Mutations in a minibinder designed against cellular retinoic acid binding protein 2

The target is cellular retinoic acid binding protein 2: MNPGWSGESFLLELSSNINCLRLVPGVNVMLRKIAVAAASKPAVEIKQDGESFYIKTSTTVRTTEINFKIGEEFEEQTVDGRPCKSLARWESDNKMVCDQRLLKGEGPKTGWTREMTNDGELILTMMADNVVCTRIYVRE

The starting binder is: EEDVDIDVKFTPEESKFLAKKFRENPKLYRRAFIALRMMGVDVFKSEKQFRRFMRRKLKKYFEEQ

Predicted starting complex, target first:
């Protein structure tokens, strides 16, 4: 079972972003320059109550919050900002997998996984079609 | 919505290259927007805002005018 997902602050490690650059071969320098100039540093807070989760992701300019229970659909936005229905399920004792479907229209197939390691690190993997990006957050 | 104003600098050579790439393949705007979002860069609230930012930043090099 999960030893505990709750934490007040998980900070993003920059080294986890490299796979996102596969979306834009040939213009990687542009994306890296924009990311540095934007000075975005996402932080995560998680509260767990049994199978219910609250997850807040914050930057200096934006905060998102989701509340969900494993096995029950909830609304959020895809990585490209489109409203969707999400359904999280356990893949293993410490890893959840989330499948998403759009409420309207067409777009990339999206989803995510969140895994809590034995060392208390949070691994977020996001998928958009055949592109996968992994973020690793460490406890403060 | 409001234009994003971040201090990023591209060399003239980078700017010419980028303008060419986005002109030849407009799908790169969506791909770059998604990649930035996945990297944790949330300053662009939509692909349209990102596209507008890039066109403003590279205006001189989109010399079709």
């Amino acid at each position: 079972m999960n030893p505990g997902w709750s934490g007040e602050s998980f900070l993003l490690e920059l080294s986890s972003n490299i796979n996102c650059l596969r979306l834009v071969p040939g213009v990687n320098v542009m994306l890296r320059k924009i990311a540095v100039a934007a000075a975005s540093k996402p932080a995560v807070e998680i509260k767990q109550d049994g199978e219910s989760f609250y997850i807040k992701t914050s930057t200096t300019v934006r905060t998102t919050e989701i509340n969900f229970k494993i096995g029950e659909e909830f609304e959020e936005q895809t990585v490209d900002g489109r409203p969707c229905k999400s359904l999280a399920r356990w893949e293993s004792d410490n890893k959840m997998v989330c499948d998403q479907r759009l409420l309207k229209g067409e777009g990339p197939k999206t989803g995510w996984t969140r895994e809590m390691t034995n060392d208390g690190e949070l691994i977020l993997t996001m998928m958009a079609d055949n592109v996968v990006c992994t973020r690793i957050y460490v406890r403060e | 919505e409001e234009d994003v104003d971040i201090d990023v600098k591209f060399t003239p050579e980078e700017s010419k290259f980028l303008a060419k790439k986005f002109r030849e393949n407009p799908k790169l705007y969506r791909r770059a927007f998604i990649a930035l979002r996945m990297m944790g860069v949330d300053v662009f609230k939509s692909e349209k805002q990102f596209r507008r930012f890039m066109r403003r930043k590279l205006k001189k090099y989109f010399e079709e005018q």

All structures and outcomes described here are computational predictions, and none has been checked by experiment.

Design 1 changes lysine 9 to asparagine and arginine 37 to lysine, and scores level with the starting binder, which is retained. Loop position 9 hydrogen bonds to target Lys33 through its backbone, as either residue can. In helix 2, Lys37 loses arginine's hydrogen bond to the backbone of target Val79 but keeps its own backbone bond to target Arg135.

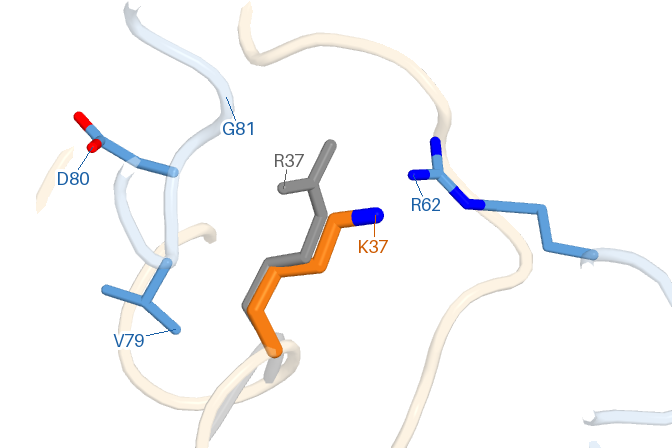
Arginine 37 to lysine near target Arg62, Val79 and Asp80, with the old side chain gray, the new one orange and target residues blue. Each close-up shows one of several predicted models, with close polar atoms joined by dashes; the text goes by what most predictions agree on, which may be fewer bonds.

Design 2, phenylalanine 17 to tyrosine with lysine 21 to arginine, scores above the starting binder, and both helix 1 mutations are carried forward. Tyr17 lies against target Gly26, as phenylalanine does. Arg21 stays on target Val27 and adds a hydrogen bond to the backbone of target Pro25. That bond may help, although neither mutation is tested alone.

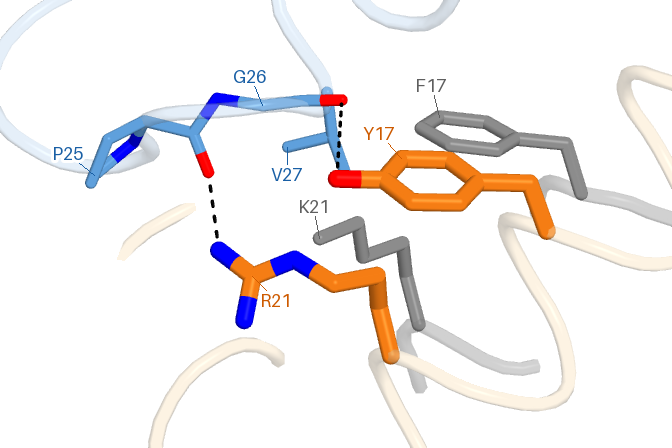
Lysine 21 to arginine and phenylalanine 17 to tyrosine, with target Pro25, Gly26 and Val27.

Design 3 mutates arginine 37 to tryptophan and scores below the best design so far. The ring rests on target Arg62, removing a close pairing of positive charges, but the hydrogen bond to target Val79 disappears, as does binder Met38's contact with that residue. The site seems to suit a slender, flexible side chain better than a bulky ring.

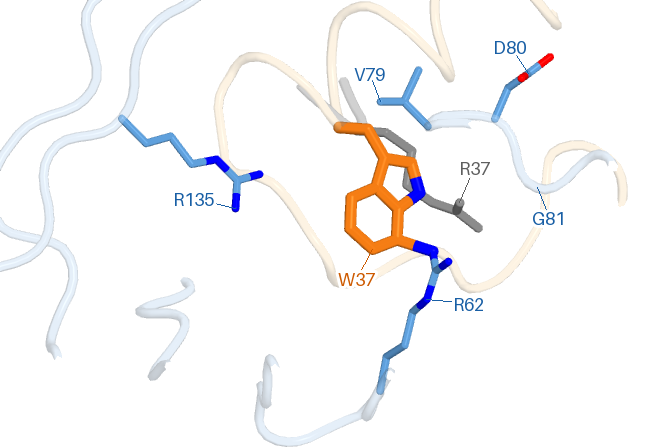
Arginine 37 to tryptophan, with target Arg62, Val79 and Arg135.

With alanine 35 to isoleucine, design 4 scores above design 2 and replaces it. This helix 2 position switches its contact from target Leu23 to Leu31. The larger hydrophobic side chain probably fills the space against the target's helices better, outweighing contacts lost by binder Arg21, Ile34 and Asp42.

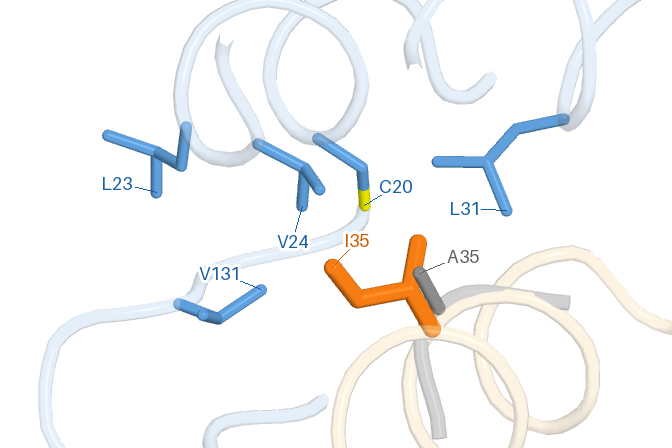
Alanine 35 to isoleucine, with target Cys20, Leu23 and Leu31.

Design 5, arginine 31 to valine, scores about the same as design 4 and is not adopted. Arg31, in binder helix 2, only grazes target Leu23, Asn130 and Val131, and valine makes no consistent contact, so the position appears to contribute little.

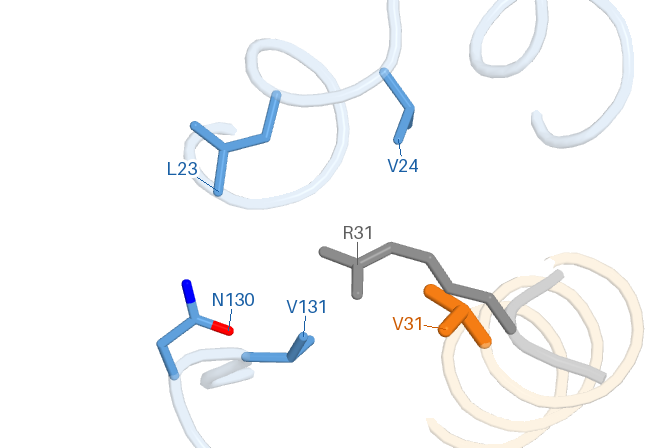
Arginine 31 to valine, with target Leu23, Asn130 and Val131.

Design 6 combines aspartate 7 to proline with aspartate 42 to glutamate and scores above design 4, becoming the best design so far. Both sites are in loops. Position 7 just brushes target Ala37 either way, though proline may stiffen the chain. Glu42 preserves the salt bridge to target Arg62 and, with its longer reach, hydrogen bonds to target Thr59. Binder Ile35 also gains target Cys20, and binder Val41 gains target Ile34. Either mutation could be responsible.

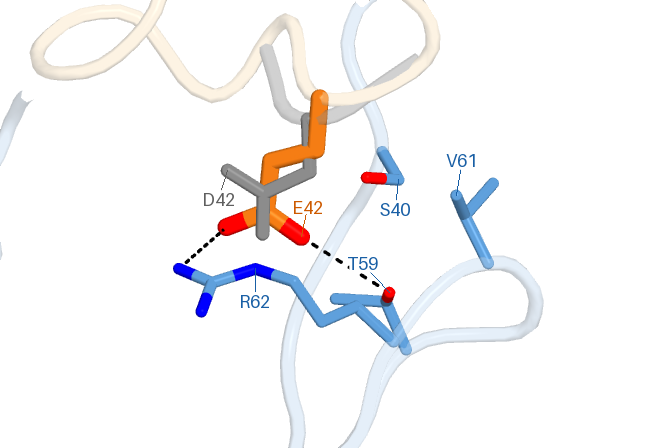
Aspartate 42 to glutamate, with target Thr59 and Arg62.

Arginine 30 to histidine and glycine 40 to valine give design 7, which scores far below design 6. In helix 2, His30 gives up the salt bridge to target Asp80. In the following loop, Val40 meets target Ala35 but lacks glycine's backbone hydrogen bond to target Ser40, and binder Val41 loses much of its packing. Both the missing charge and a crowded loop are plausible causes.

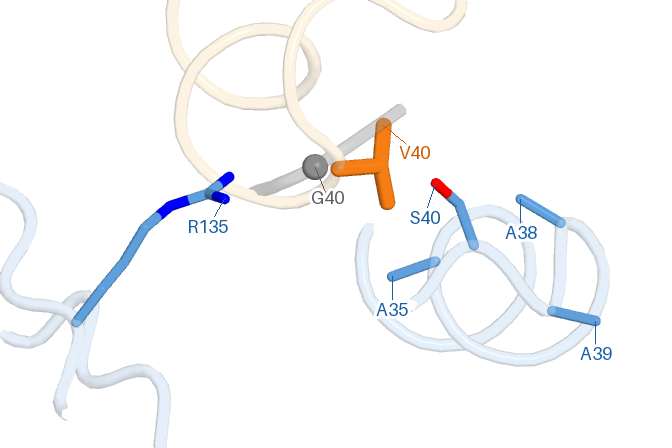
Glycine 40 to valine, with target Ala35, Ala38 and Ser40.

Design 8 carries alanine 32 to phenylalanine and valine 43 to leucine, and scores far below the best design so far. Phe32 in helix 2 reaches target Val27 and Leu31, where alanine makes little contact, while loop position 43 stays peripheral. However, binder Phe22 separates from target Met30, and binder Val41 from target Ile34. The ring may make room for itself by displacing other side chains.

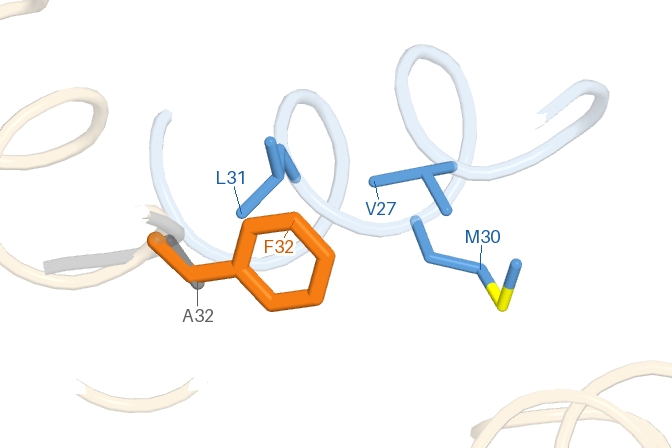
Alanine 32 to phenylalanine, with target Val27, Met30 and Leu31.

Design 9, valine 41 to arginine with phenylalanine 53 to methionine, scores below design 6. Loop residue Val41 nestles among target Ile34, Ala35, Ala38 and Ala39, whereas arginine retains only Ala35, suggesting that a long, charged side chain fits this nonpolar patch poorly. Position 53, in helix 3, hardly reaches the target in either form.

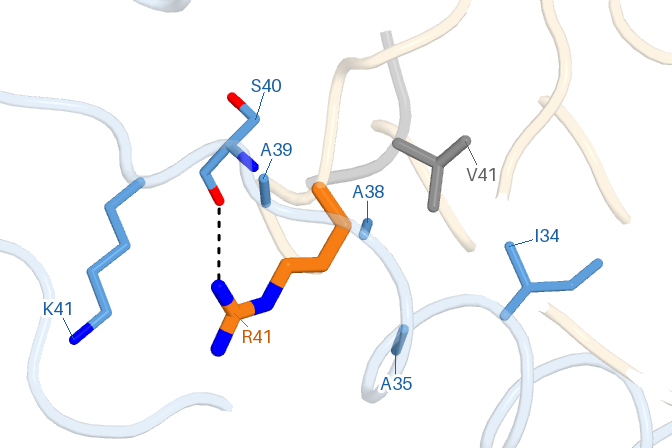
Valine 41 to arginine, with target Ile34, Ala35, Ala38 and Ala39.

With arginine 37 to lysine and glutamate 42 to aspartate, design 10 scores below the best design so far. Asp42 still bonds to target Thr59 and Arg62, but Lys37 lacks the hydrogen bond to target Val79, and binder Gly40 loses its bond to target Ser40. Since lysine is tolerated in design 1, the shorter acid or the combination may be at fault.

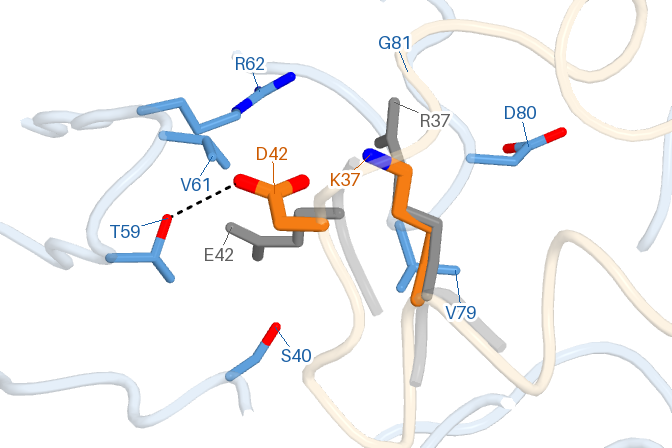
Arginine 37 to lysine and glutamate 42 to aspartate, with target Thr59, Arg62 and Val79.

Design 11 changes isoleucine 35 to methionine and phenylalanine 44 to alanine, scoring far below design 6. Met35 keeps target Cys20 and Leu31 and adds Leu23 and Val24, but binder Met39 comes away from target Leu31 and Ala35. Loop residue Phe44 has little target contact, though its ring might support the binder's fold. The two effects cannot be separated.

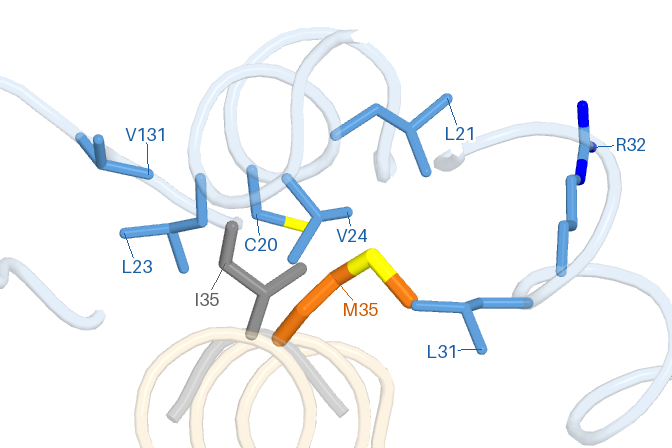
Isoleucine 35 to methionine, with target Cys20, Leu23, Val24 and Leu31.

Design 12, arginine 37 to glutamate with valine 43 to glutamate, scores far below the best design so far. The mutations replace the hydrogen bond donor to target Val79 and a peripheral valine with acids. Although Glu37 might be expected to attract target Arg62, the binder cannot be placed reliably, so contacts offer no explanation.

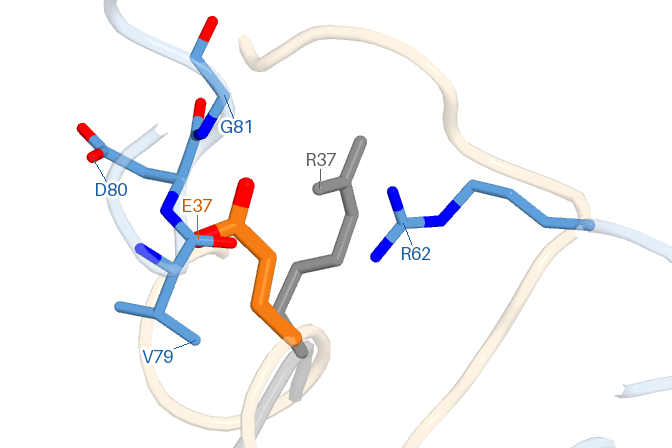
Arginine 37 to glutamate, overlaid on the earlier design's pose, with target Arg62, Val79 and Asp80.

Proline 7 to serine and methionine 38 to leucine make design 13, which scores below design 6. Position 7 remains marginal to the interface. From helix 2, Met38 touches target Val79, Met126, Met127, Val131 and Cys133, and the shorter, branched leucine misses Met127. Reduced reach toward the target's strands, a looser loop without proline, or both could account for the drop.

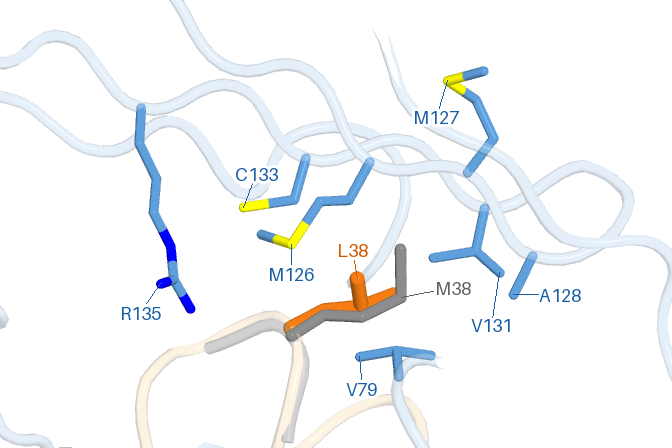
Methionine 38 to leucine, with target Met126, Met127 and Cys133.

Design 14 pairs isoleucine 35 to alanine with valine 43 to alanine and scores below the best design so far. Ala35 holds target Leu31 but no longer reaches Cys20, and Ala43 loses valine's faint contacts. The result is consistent with a need for hydrophobic bulk at position 35.

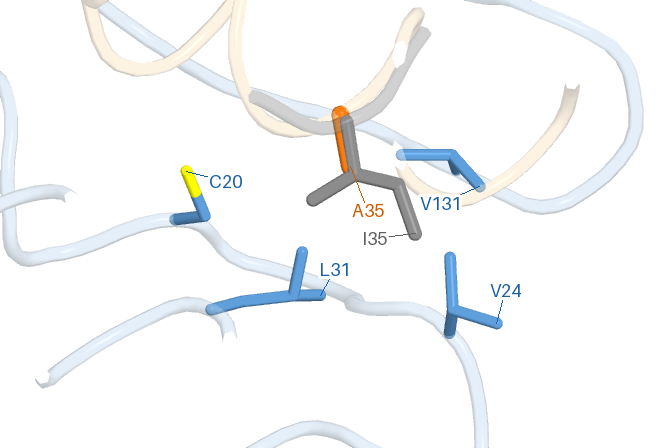
Isoleucine 35 to alanine, with target Cys20, Val24 and Leu31.

With isoleucine 34 to glutamate and isoleucine 35 to valine, design 15 scores far below design 6. Binder Ile34, in helix 2, lies against target Asp80 and Pro108, whereas glutamate puts a negative charge beside that aspartate. Val35 still contacts target Cys20 and Leu31, so repulsion is the likelier cause, though it is not isolated.

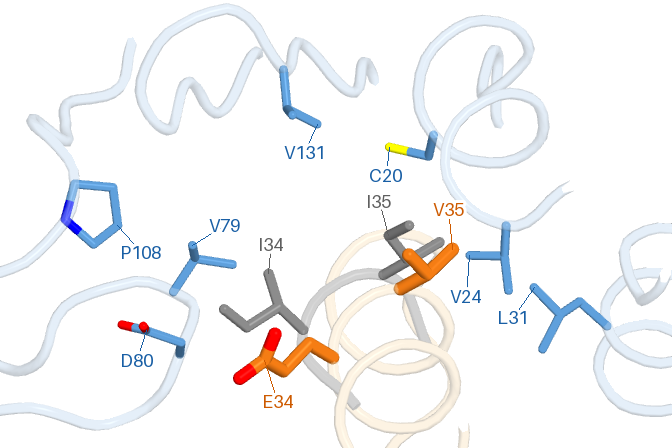
Isoleucine 35 to valine and isoleucine 34 to glutamate, with target Cys20, Leu31, Asp80 and Pro108.

Design 16, glutamate 42 to lysine with phenylalanine 50 to asparagine, scores far below the best design so far. No dependable bound arrangement emerges, leaving only the earlier contacts as a guide. Lysine would turn the salt bridge with target Arg62 into a repulsion, and asparagine would remove a helix 3 ring that rests on target Met30.

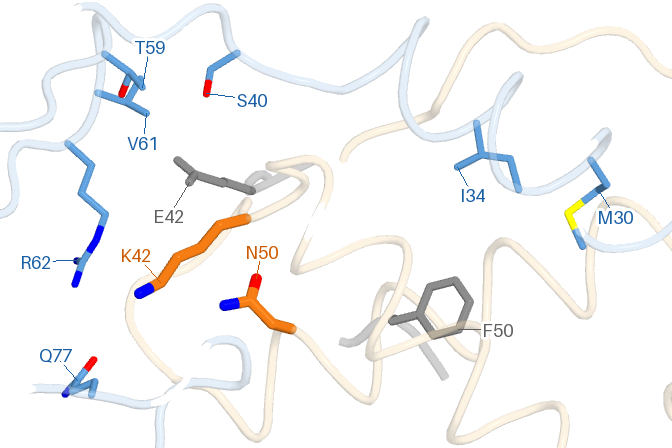
Glutamate 42 to lysine and phenylalanine 50 to asparagine, with target Met30, Thr59 and Arg62.

Design 17 mutates isoleucine 35 to alanine alone and scores far below design 6. Packing against target Cys20 and Leu31 gives way to glancing contacts, and binder Met39, Gly40 and Val41 lose their links to target Ala35, Ser40 and Ile34, respectively. Isoleucine thus appears to help seat the following loop. Why design 14, which shares this mutation, falls less is unclear.

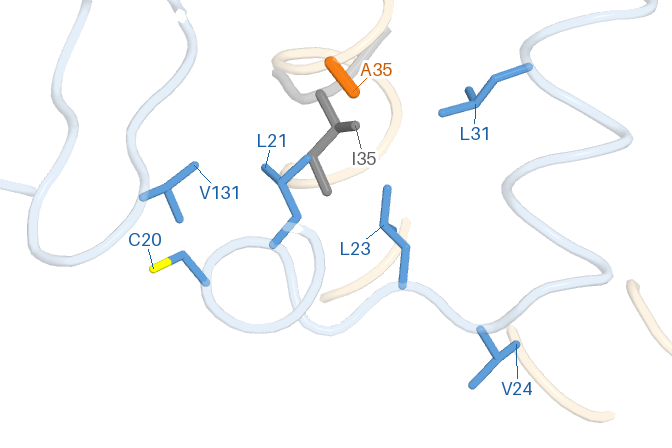
Isoleucine 35 to alanine, with target Cys20, Leu21, Leu23 and Leu31.

Design 6 is the best overall and scores far above the starting binder, with a confidently predicted interface. It carries the new residues Pro7, Tyr17, Arg21, Ile35 and Glu42: EEDVDIPVKFTPEESKYLAKRFRENPKLYRRAFIILRMMGVEVFKSEKQFRRFMRRKLKKYFEEQ

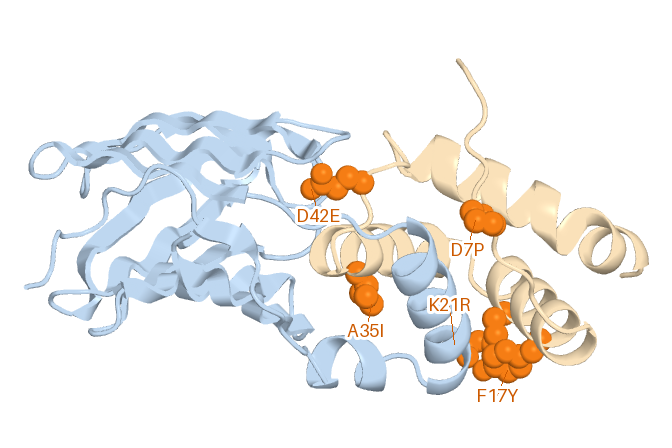
The final complex, with the target pale blue, the binder pale orange and side chains that differ from the start as orange spheres.

The predictions favor a hydrophobic interface centered on binder helix 2 and the loop after it. The clearest preference is for isoleucine at 35, against target Cys20 and Leu31. Paired mutations also point to a long, flexible methionine at 38 facing the target's strands, a compact nonpolar residue at 41 and an uncharged one at 34. Binder Phe10, Leu18, Phe22, Phe50 and Met54 surround target Met30, though most are untested.

Around this core, the predictions favor Arg30 opposite target Asp80, Glu42 opposite target Arg62 and Thr59, a flexible basic residue at 37, and glycine at 40 for the backbone bond to target Ser40. They disfavor alanine at 35 and tryptophan at 37 and, less certainly, acids at 34 or 37, positive charges at 41 or 42, and added bulk at 32 or 40.